# Side-chain changes in a minibinder against a DUF3572 protein

The target is a DUF3572 domain-containing protein from unclassified Bosea, possibly a single domain of it.

Target sequence: MTERVVVRVVSAGQVDAAERLAITALGWISADIDRIGGFIDRTGIRADRIRQAAGSRDFLLGVLEHVMSDEEWLLMPFCAVSKASPREVCEARDVLASPYRIKHGSAENLVPKILPRRGFS

Starting binder sequence: HKKKKKKKKKKAEFILAIIDLIEYVRELMIRYGLISPEEAAKFAEIREKLAKILKKILEEAENQ

The predicted pose of the binder on its target:
Amino acid sequence: MTERVVVRVVSAGQVDAAERLAITALGWISADIDRIGGFIDRTGIRADRIRQAAGSRDFLLGVLEHVMSDEEWLLMPFCAVSKASPREVCEARDVLASPYRIKHGSAENLVPKILPRRGFS
Amino acid sequence: HKKKKKKKKKKAEFILAIIDLIEYVRELMIRYGLISPEEAAKFAEIREKLAKILKKILEEAENQ
Repeated sequence: MTERVVVRVVSAGQVDAAERLAITALGWISADIDRIGGFIDRTGIRADRIRQAAGSRDFLLGVLEHVMSDEEWLLMPFCAVSKASPREVCEARDVLASPYRIKHGSAENLVPKILPRRGFS
Repeated sequence: HKKKKKKKKKKAEFILAIIDLIEYVRELMIRYGLISPEEAAKFAEIREKLAKILKKILEEAENQ
């Protein structure tokens, strides 16, 4: 399969909001032993890899994907407590999943993103 | 009884991983300004519960 160059134009604010929502979801999961257990079981993350993976964009993407994987037990309850809509969760997932370029006044130089970038801190 | 001790050791490692995750999540939420006193108390409560479970598992493994 040939690699397709897809560049999504997003603002720095959109990236920050997506990461904040993912961290809020992770906090919600981590505040309940059953939700933590379900997260680890579904993602298959190994105990010795949690510190390496946590905080990365790929990890935060996985958190949102986990929440979206179960509408009844995860997505709808999370949306109820966070005041986010299911659409907002989906959009945050899309922002974290896609290569993107920060919007600015001279956006004529779109460059494809070849490798995942580590970490928003 | 090696099988039983090995199974308890794996359970203890799993619980340690969860405790590490909770601590990291707490640090992230603090950094992003997303934590309230109530949420901080919840993380402390869960961490304490997990620490007690871990202690019990390790004590049972020593008594084998």

Every structure and binding outcome described here is a computational prediction, not a measurement.

## D to I at position 20 and Y to I at position 24

The first step assesses these changes in the binder's first helix, and the variant is predicted to outperform the starting design. D20 gives up a salt bridge with target R51, while I20 rests on target A47 and I50. Y24 gives up a hydrogen bond to the target backbone at A54 and G55, while I24 lies against target I50, R51 and A54. This patch plausibly prefers nonpolar cover, though neither change is tested alone. The variant becomes the reference, the best design so far, on which later changes are made.

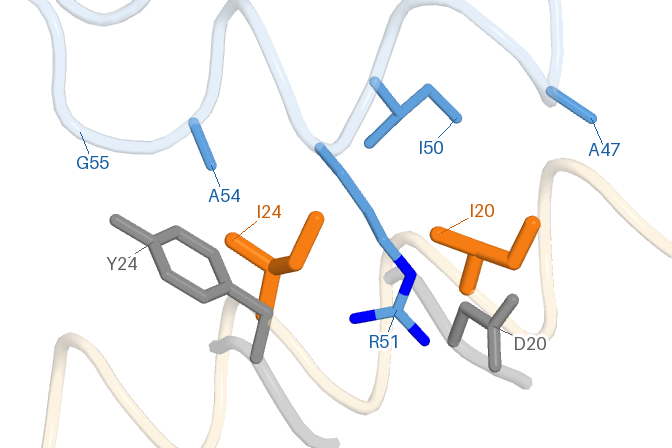
D to I at position 20 and Y to I at position 24 near target A47, I50, R51, A54 and G55, with old side chains gray, new ones orange and target residues blue. These views use one predicted model apiece and draw its polar contacts as dashes; the discussion ignores those that don't recur across predictions.

## Y to E at position 32

This variant seems, in the model, to bind about as strongly as the reference. Late in the first helix, Y32 hydrogen-bonds to target E19 and leans on target R20 and I23. E32 loses the bond to E19 and forms a salt bridge with R20, but approaches the like-charged target D16. The gains and losses may cancel, and Y32 stays.

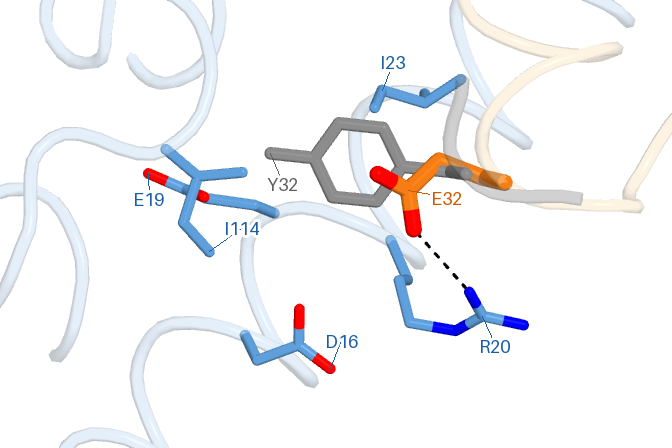
Y to E at position 32, with target D16, E19, R20 and I23.

## L to Y at position 28

According to the model, this first-helix change likely diminishes binding. L28 touches target I23 and G55. Y28 keeps I23, reaches target A54, F59 and L60, and hydrogen-bonds to the A54 backbone. These added contacts do not explain the decline, and L28 is kept.

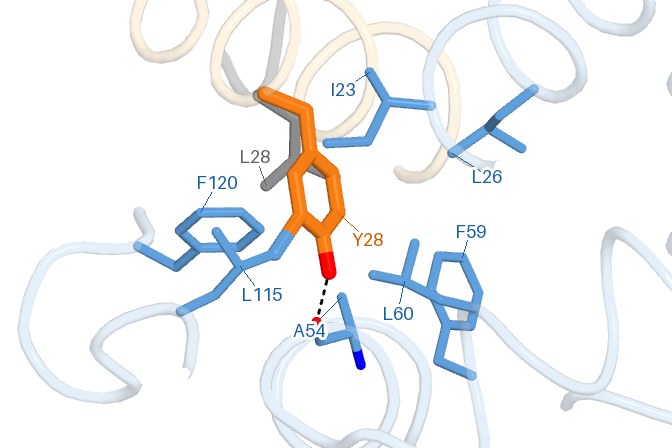
L to Y at position 28, with target I23, L26, A54, F59 and L60.

## L to M at position 16

The model estimates that this change leaves binding about the same. L16, in the first helix, rests on target A47, whereas M16 finds no steady partner. Binder A17 and I20 also lose contact with target I40 and I50, respectively. The contact at position 16 therefore looks dispensable, but L16 remains.

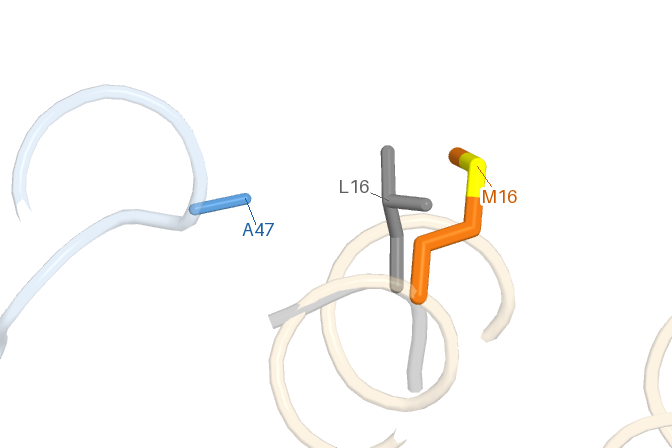
L to M at position 16, beside target A47.

## L to K at position 21

Predicted affinity falls sharply after this change. From the first helix, L21 reaches into a hydrophobic pocket of target I36, F39, I40, I50 and F59. With K21, the binder cannot be placed with confidence. Burying a charge among these side chains is probably too costly, and the change is dropped.

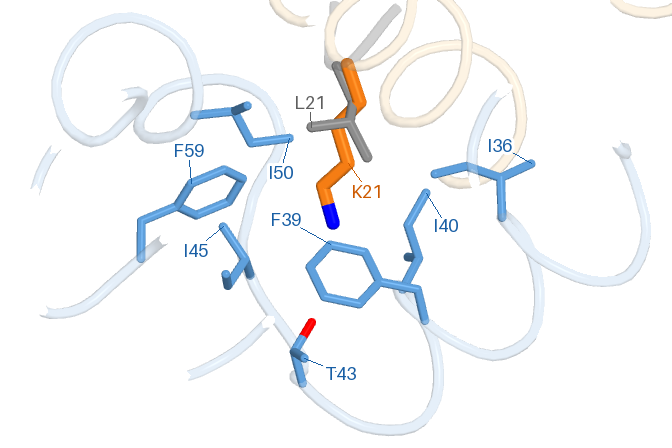
L to K at position 21, with target I36, F39, I40, I50 and F59.

## I to L at position 18, L to F at position 21 and L to M at position 34

Should these changes be made, recognition of the target is expected to continue largely unaltered. In the first helix, L18 keeps the contact with target I36, and F21 trades target F59 for L26. In the loop, M34 adds target T24 to R20 and I23. Binder E27 gains a salt bridge with target R51, while binder F14 leaves target G37, I40 and D41. Opposing effects may be hidden here, and the reference stands.

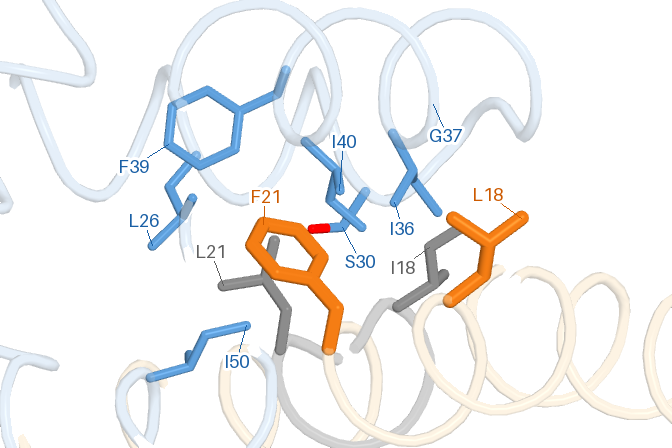
L to F at position 21 and I to L at position 18, with target L26, I36, F39, I40 and I50.

## I to A at position 22 and L to V at position 34

With this pair, the binder is predicted to underperform the reference by a wide margin. First-helix I22 lies against target I36, which A22 hardly reaches. In the loop, V34 keeps target R20 but loses I23, and binder Y32 loses its hydrogen bond to target E19. Both side chains shrink, probably loosening the fit, though their shares cannot be separated. Neither is kept.

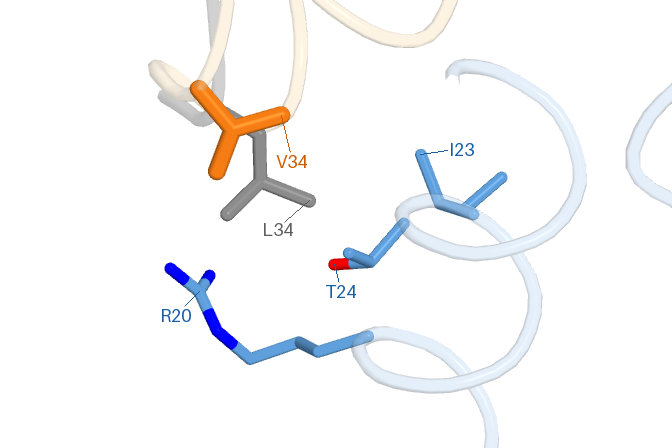
L to V at position 34, with target R20, I23 and T24.

## F to M at position 43

This variant appears to bind more strongly than the reference in the prediction. In the second helix, F43 covers target G27, S30 and A31. M43 touches only S30, while binder E39 gains contact with target A31. A flexible chain may settle against these small residues more easily than a rigid ring. The variant becomes the reference.

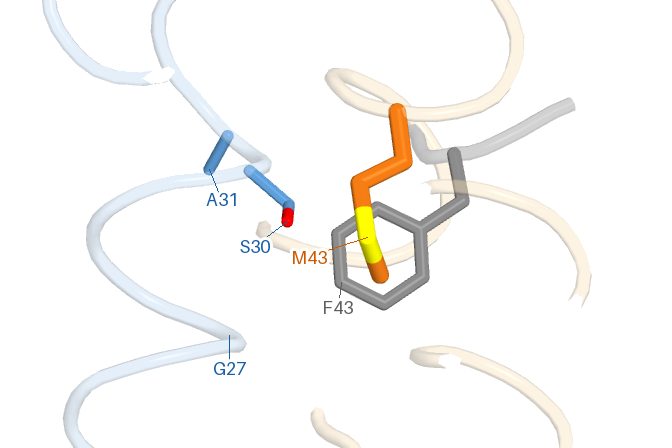
F to M at position 43, with target G27, S30 and A31.

## I to T at position 46

By the model's account, this change likely weakens binding greatly. I46, in the second helix, sits against target A31, D32 and I33, whereas T46 makes no lasting contact. Binder E39 and M43 also lose hold of the target. The smaller, more polar threonine seems unable to anchor this helix, so I46 stays.

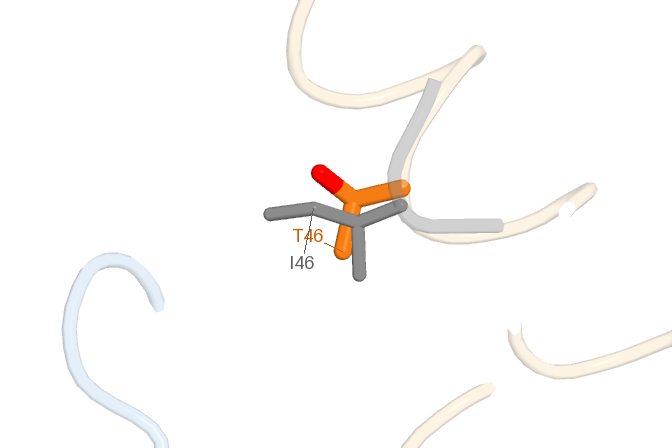
I to T at position 46, with the old binder laid onto the new pose and no target residue close enough to draw.

## I to L at position 18, L to D at position 21 and I to W at position 46

The model estimates that these changes severely diminish binding. In the reference, I18 touches target I36, L21 meets target I36, F39 and I50, and I46 covers target A31 to I33. The variant has no reliable placement. A charge in the pocket is a likely cause, as with K21, but the bulky W46 may contribute. All are discarded.

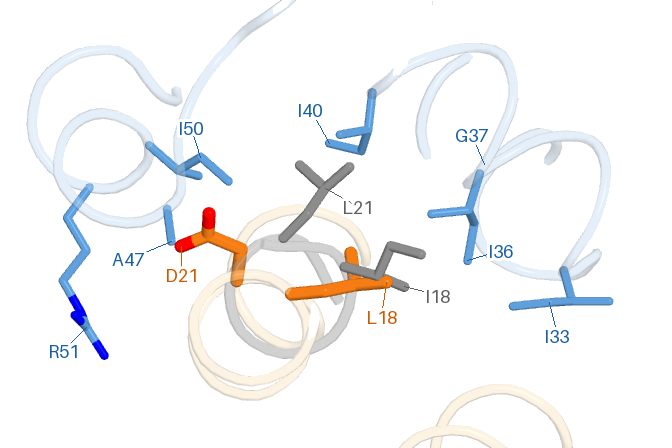
L to D at position 21 and I to L at position 18 near target I36, I40 and I50, with the variant laid onto the earlier design's pose.

## L to F at position 21, Y to A at position 32 and E to D at position 39

Computed affinity decreases steeply against the reference. F21 adds target L26 to its pocket contacts, but A32 loses the ring that lay along target R20 and I23, keeping only a backbone hydrogen bond to R20. In the second helix, the shorter D39 no longer holds target A31. Binder L16, A17 and I20 also lose contacts, suggesting a shifted first helix. No single change can be blamed, and none is kept.

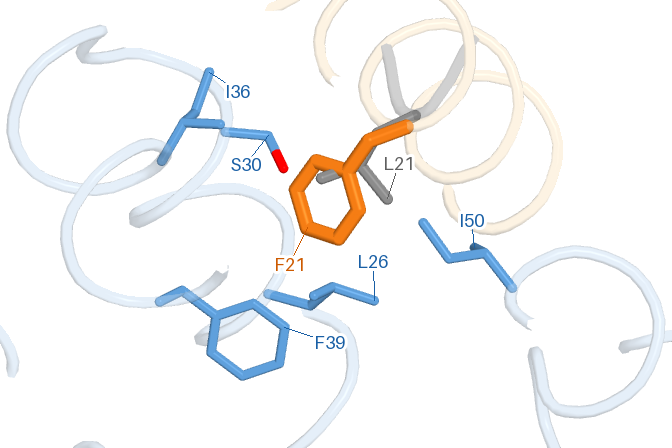
L to F at position 21 near target L26, I36, F39 and I50, with the old binder laid onto the new pose.

## L to R at position 16 and I to T at position 46

If these changes are made, recognition is predicted to deteriorate markedly. R16 touches target A47 as leucine does, while T46 again loses target A31, D32 and I33. Binder L50 also parts from target I33. The change at position 46 is costly alone and could account for this result. The reference is unchanged.

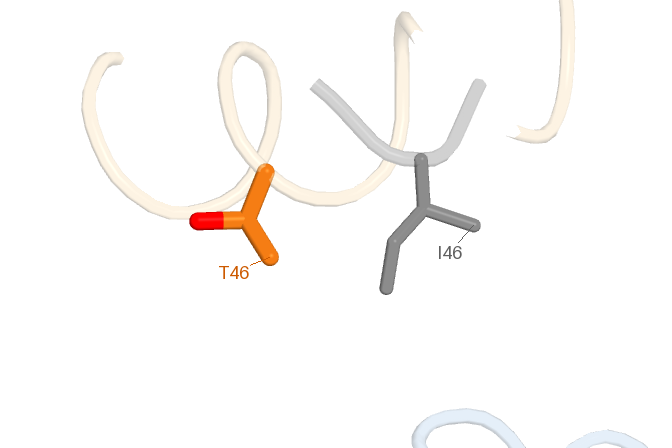
I to T at position 46, with the old binder laid onto the new pose and no target residue within drawing range.

## L to F at position 21

Assessed alone, this change leaves the binder far behind the reference in the prediction. F21 retains target I36, F39 and I50 and adds L26, but binder F14, E39 and I46 lose target D41, A31 and I33, respectively. The ring may push the binder out of position. Its earlier tolerance came with L18, M34 and F43, so its effect apparently depends on context. L21 stays.

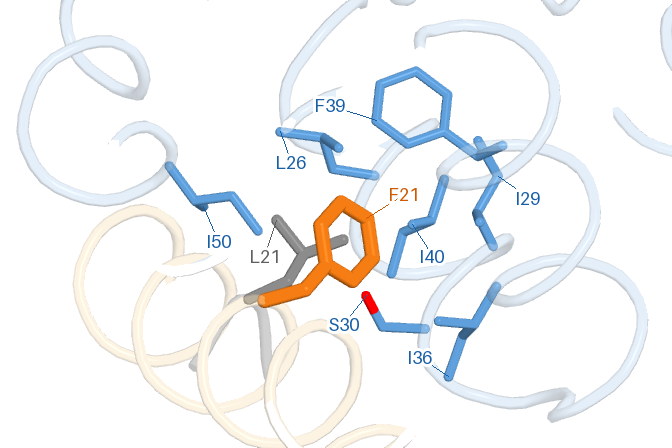
L to F at position 21, with target L26, I36, F39, I40 and I50.

## L to Q at position 21, V to T at position 25 and Q to I at position 64

It seems from the model that this variant binds more strongly than the reference. Q21, polar but uncharged, keeps leucine's pocket contacts and also reaches target I40 and F59. One turn along, T25 preserves valine's contacts with target L26 and S30 and adds a hydrogen bond to S30. Terminal position 64 has no steady target contact in either form. The first-helix changes are the likelier contributors, although neither is isolated. All are carried into the new reference.

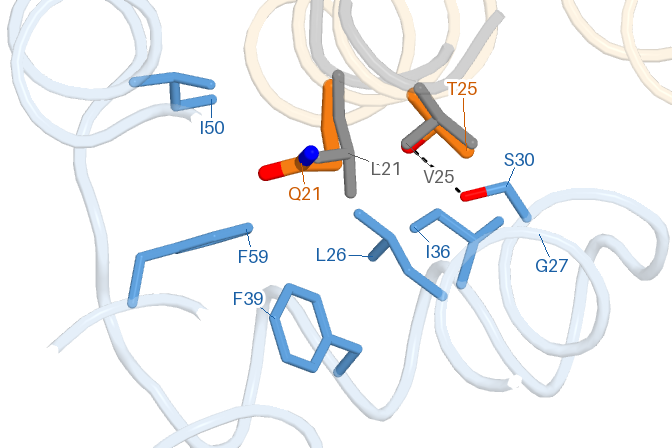
L to Q at position 21 and V to T at position 25, with target L26, S30, I36, F39, I50 and F59.

## I to F at position 15 and Q to L at position 21

The model indicates that this pair likely reduces binding greatly. Position 15, in the first helix, has no steady target partner before or after. L21 loses target I36, and binder K42, M43 and I46 lose target A31, S30 and D32, respectively. Glutamine may suit the pocket better alongside T25, but an indirect effect of F15 remains possible. Both changes are dropped.

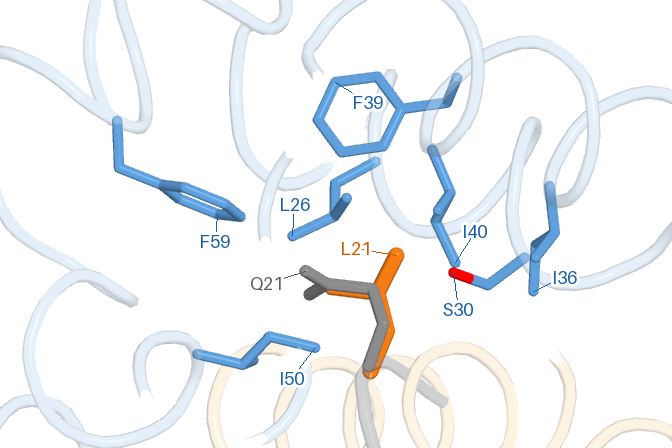
Q to L at position 21, with target I36, F39, I40, I50 and F59.

## I to T at position 46, with Q21 and T25 present

The model again estimates a large loss of binding. T46 now touches target I33, but lacks the contacts of I46 with target A31 and D32. The need for isoleucine's nonpolar bulk seems to persist in this background, and I46 is retained.

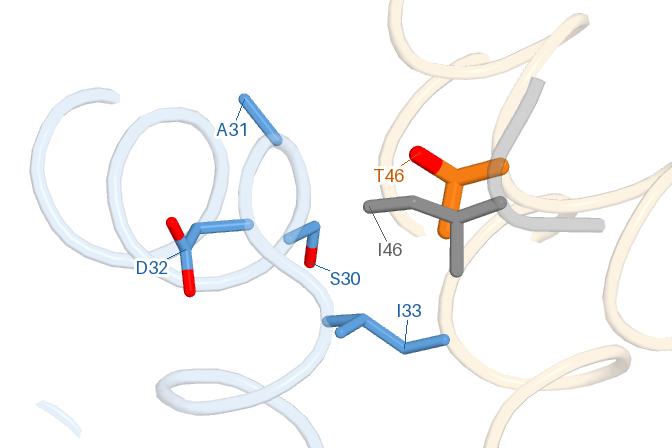
I to T at position 46, with target S30, A31, D32 and I33.

## E to D at position 13, F to H at position 14 and K to Q at position 49

Predicted affinity drops far below that of the reference. In the first helix, the shorter D13 loses the salt bridge from E13 to target R46. H14 hydrogen-bonds to target D41 but gives up the contacts of F14 with target G37 and I40. Position 49, in the second helix, has no steady contact either way. The first-helix losses plausibly outweigh the new bond, and the changes are not kept.

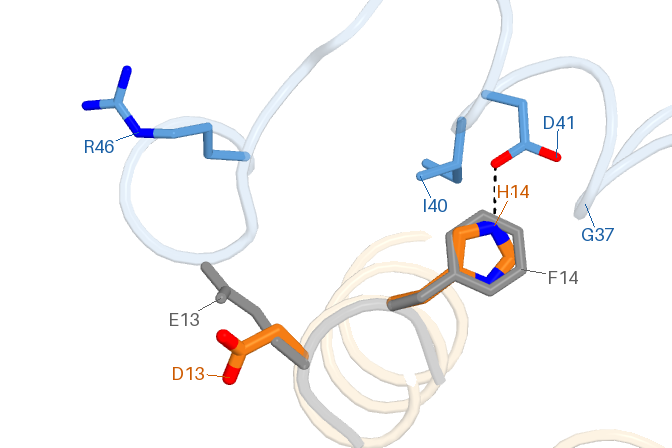
F to H at position 14 and E to D at position 13, with target G37, I40, D41 and R46.

## E to L at position 39

Should this change be made, recognition is expected to stay much the same. E39 touches target A31, whereas L39 meets target G27, as binder M43 now does too. This second-helix position appears not to need its charge, but E39 remains.

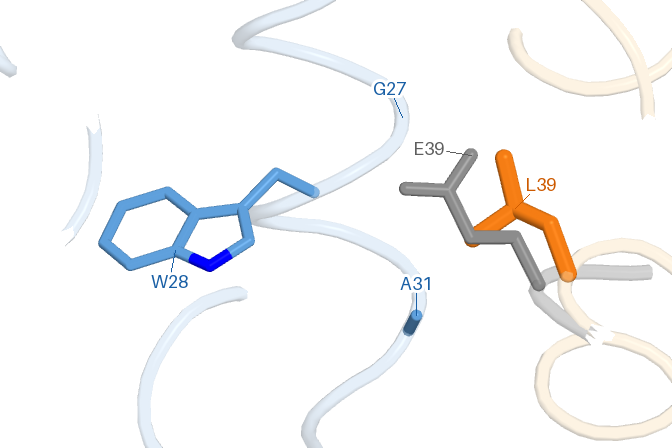
E to L at position 39, with target G27, W28 and A31.

## I to L at position 24, K to F at position 42 and M to V at position 43

With these changes, the binder is predicted to fall far short of the reference. There, I24 lies against target R51 and A54, K42 against target A31, and M43 against target S30 and A31. No dependable complex is predicted for the variant. Altered side-chain shapes on both helices may spoil the fit, but the cause is unresolved, and none is adopted.

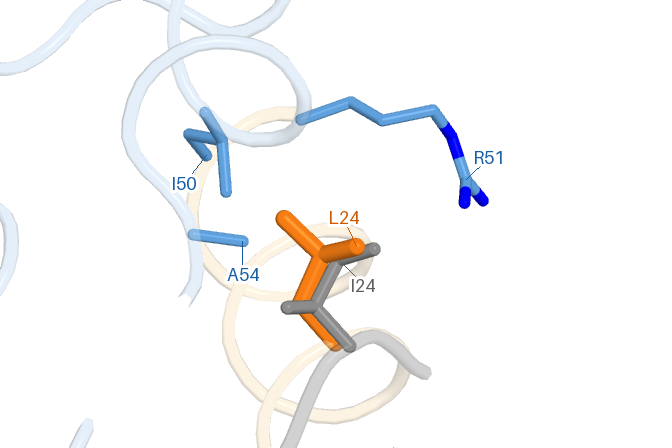
I to L at position 24 near target I50, R51 and A54, with the variant laid onto the earlier design's pose.

## The final design

The best design carries I20, Q21, I24, T25, M43 and I64. It is predicted to bind far better than the starting design, with a confidently modelled interface.

Final binder sequence: HKKKKKKKKKKAEFILAIIIQIEITRELMIRYGLISPEEAAKMAEIREKLAKILKKILEEAENI

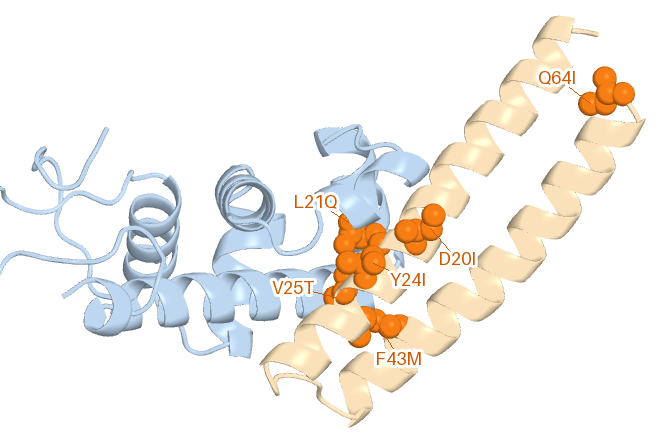
The whole final complex, with the target pale blue, the binder pale orange and side chains that differ from the start as orange spheres.

## What the target wants from a binder

The predictions favor a largely nonpolar first helix, with I20 and I24 together covering target A47, I50, R51 and A54. At position 21, facing the pocket around target I36, F39 and I50, they favor an uncharged side chain of moderate size. The best combination pairs Q21 with T25, which hydrogen-bonds to target S30. On the second helix, they favor isoleucine at position 46, against target A31 to I33, and methionine over phenylalanine at position 43.

Evidence from combined changes also supports keeping E13 near target R46, F14 over target I40, and substantial side chains at positions 32 and 34 beside target R20 and I23. Methionine at position 16, glutamate at 32 and leucine at 39 are tolerated without predicted gain. The predictions argue against a charge or, in most settings tried, phenylalanine at position 21, tyrosine at position 28, and threonine at position 46.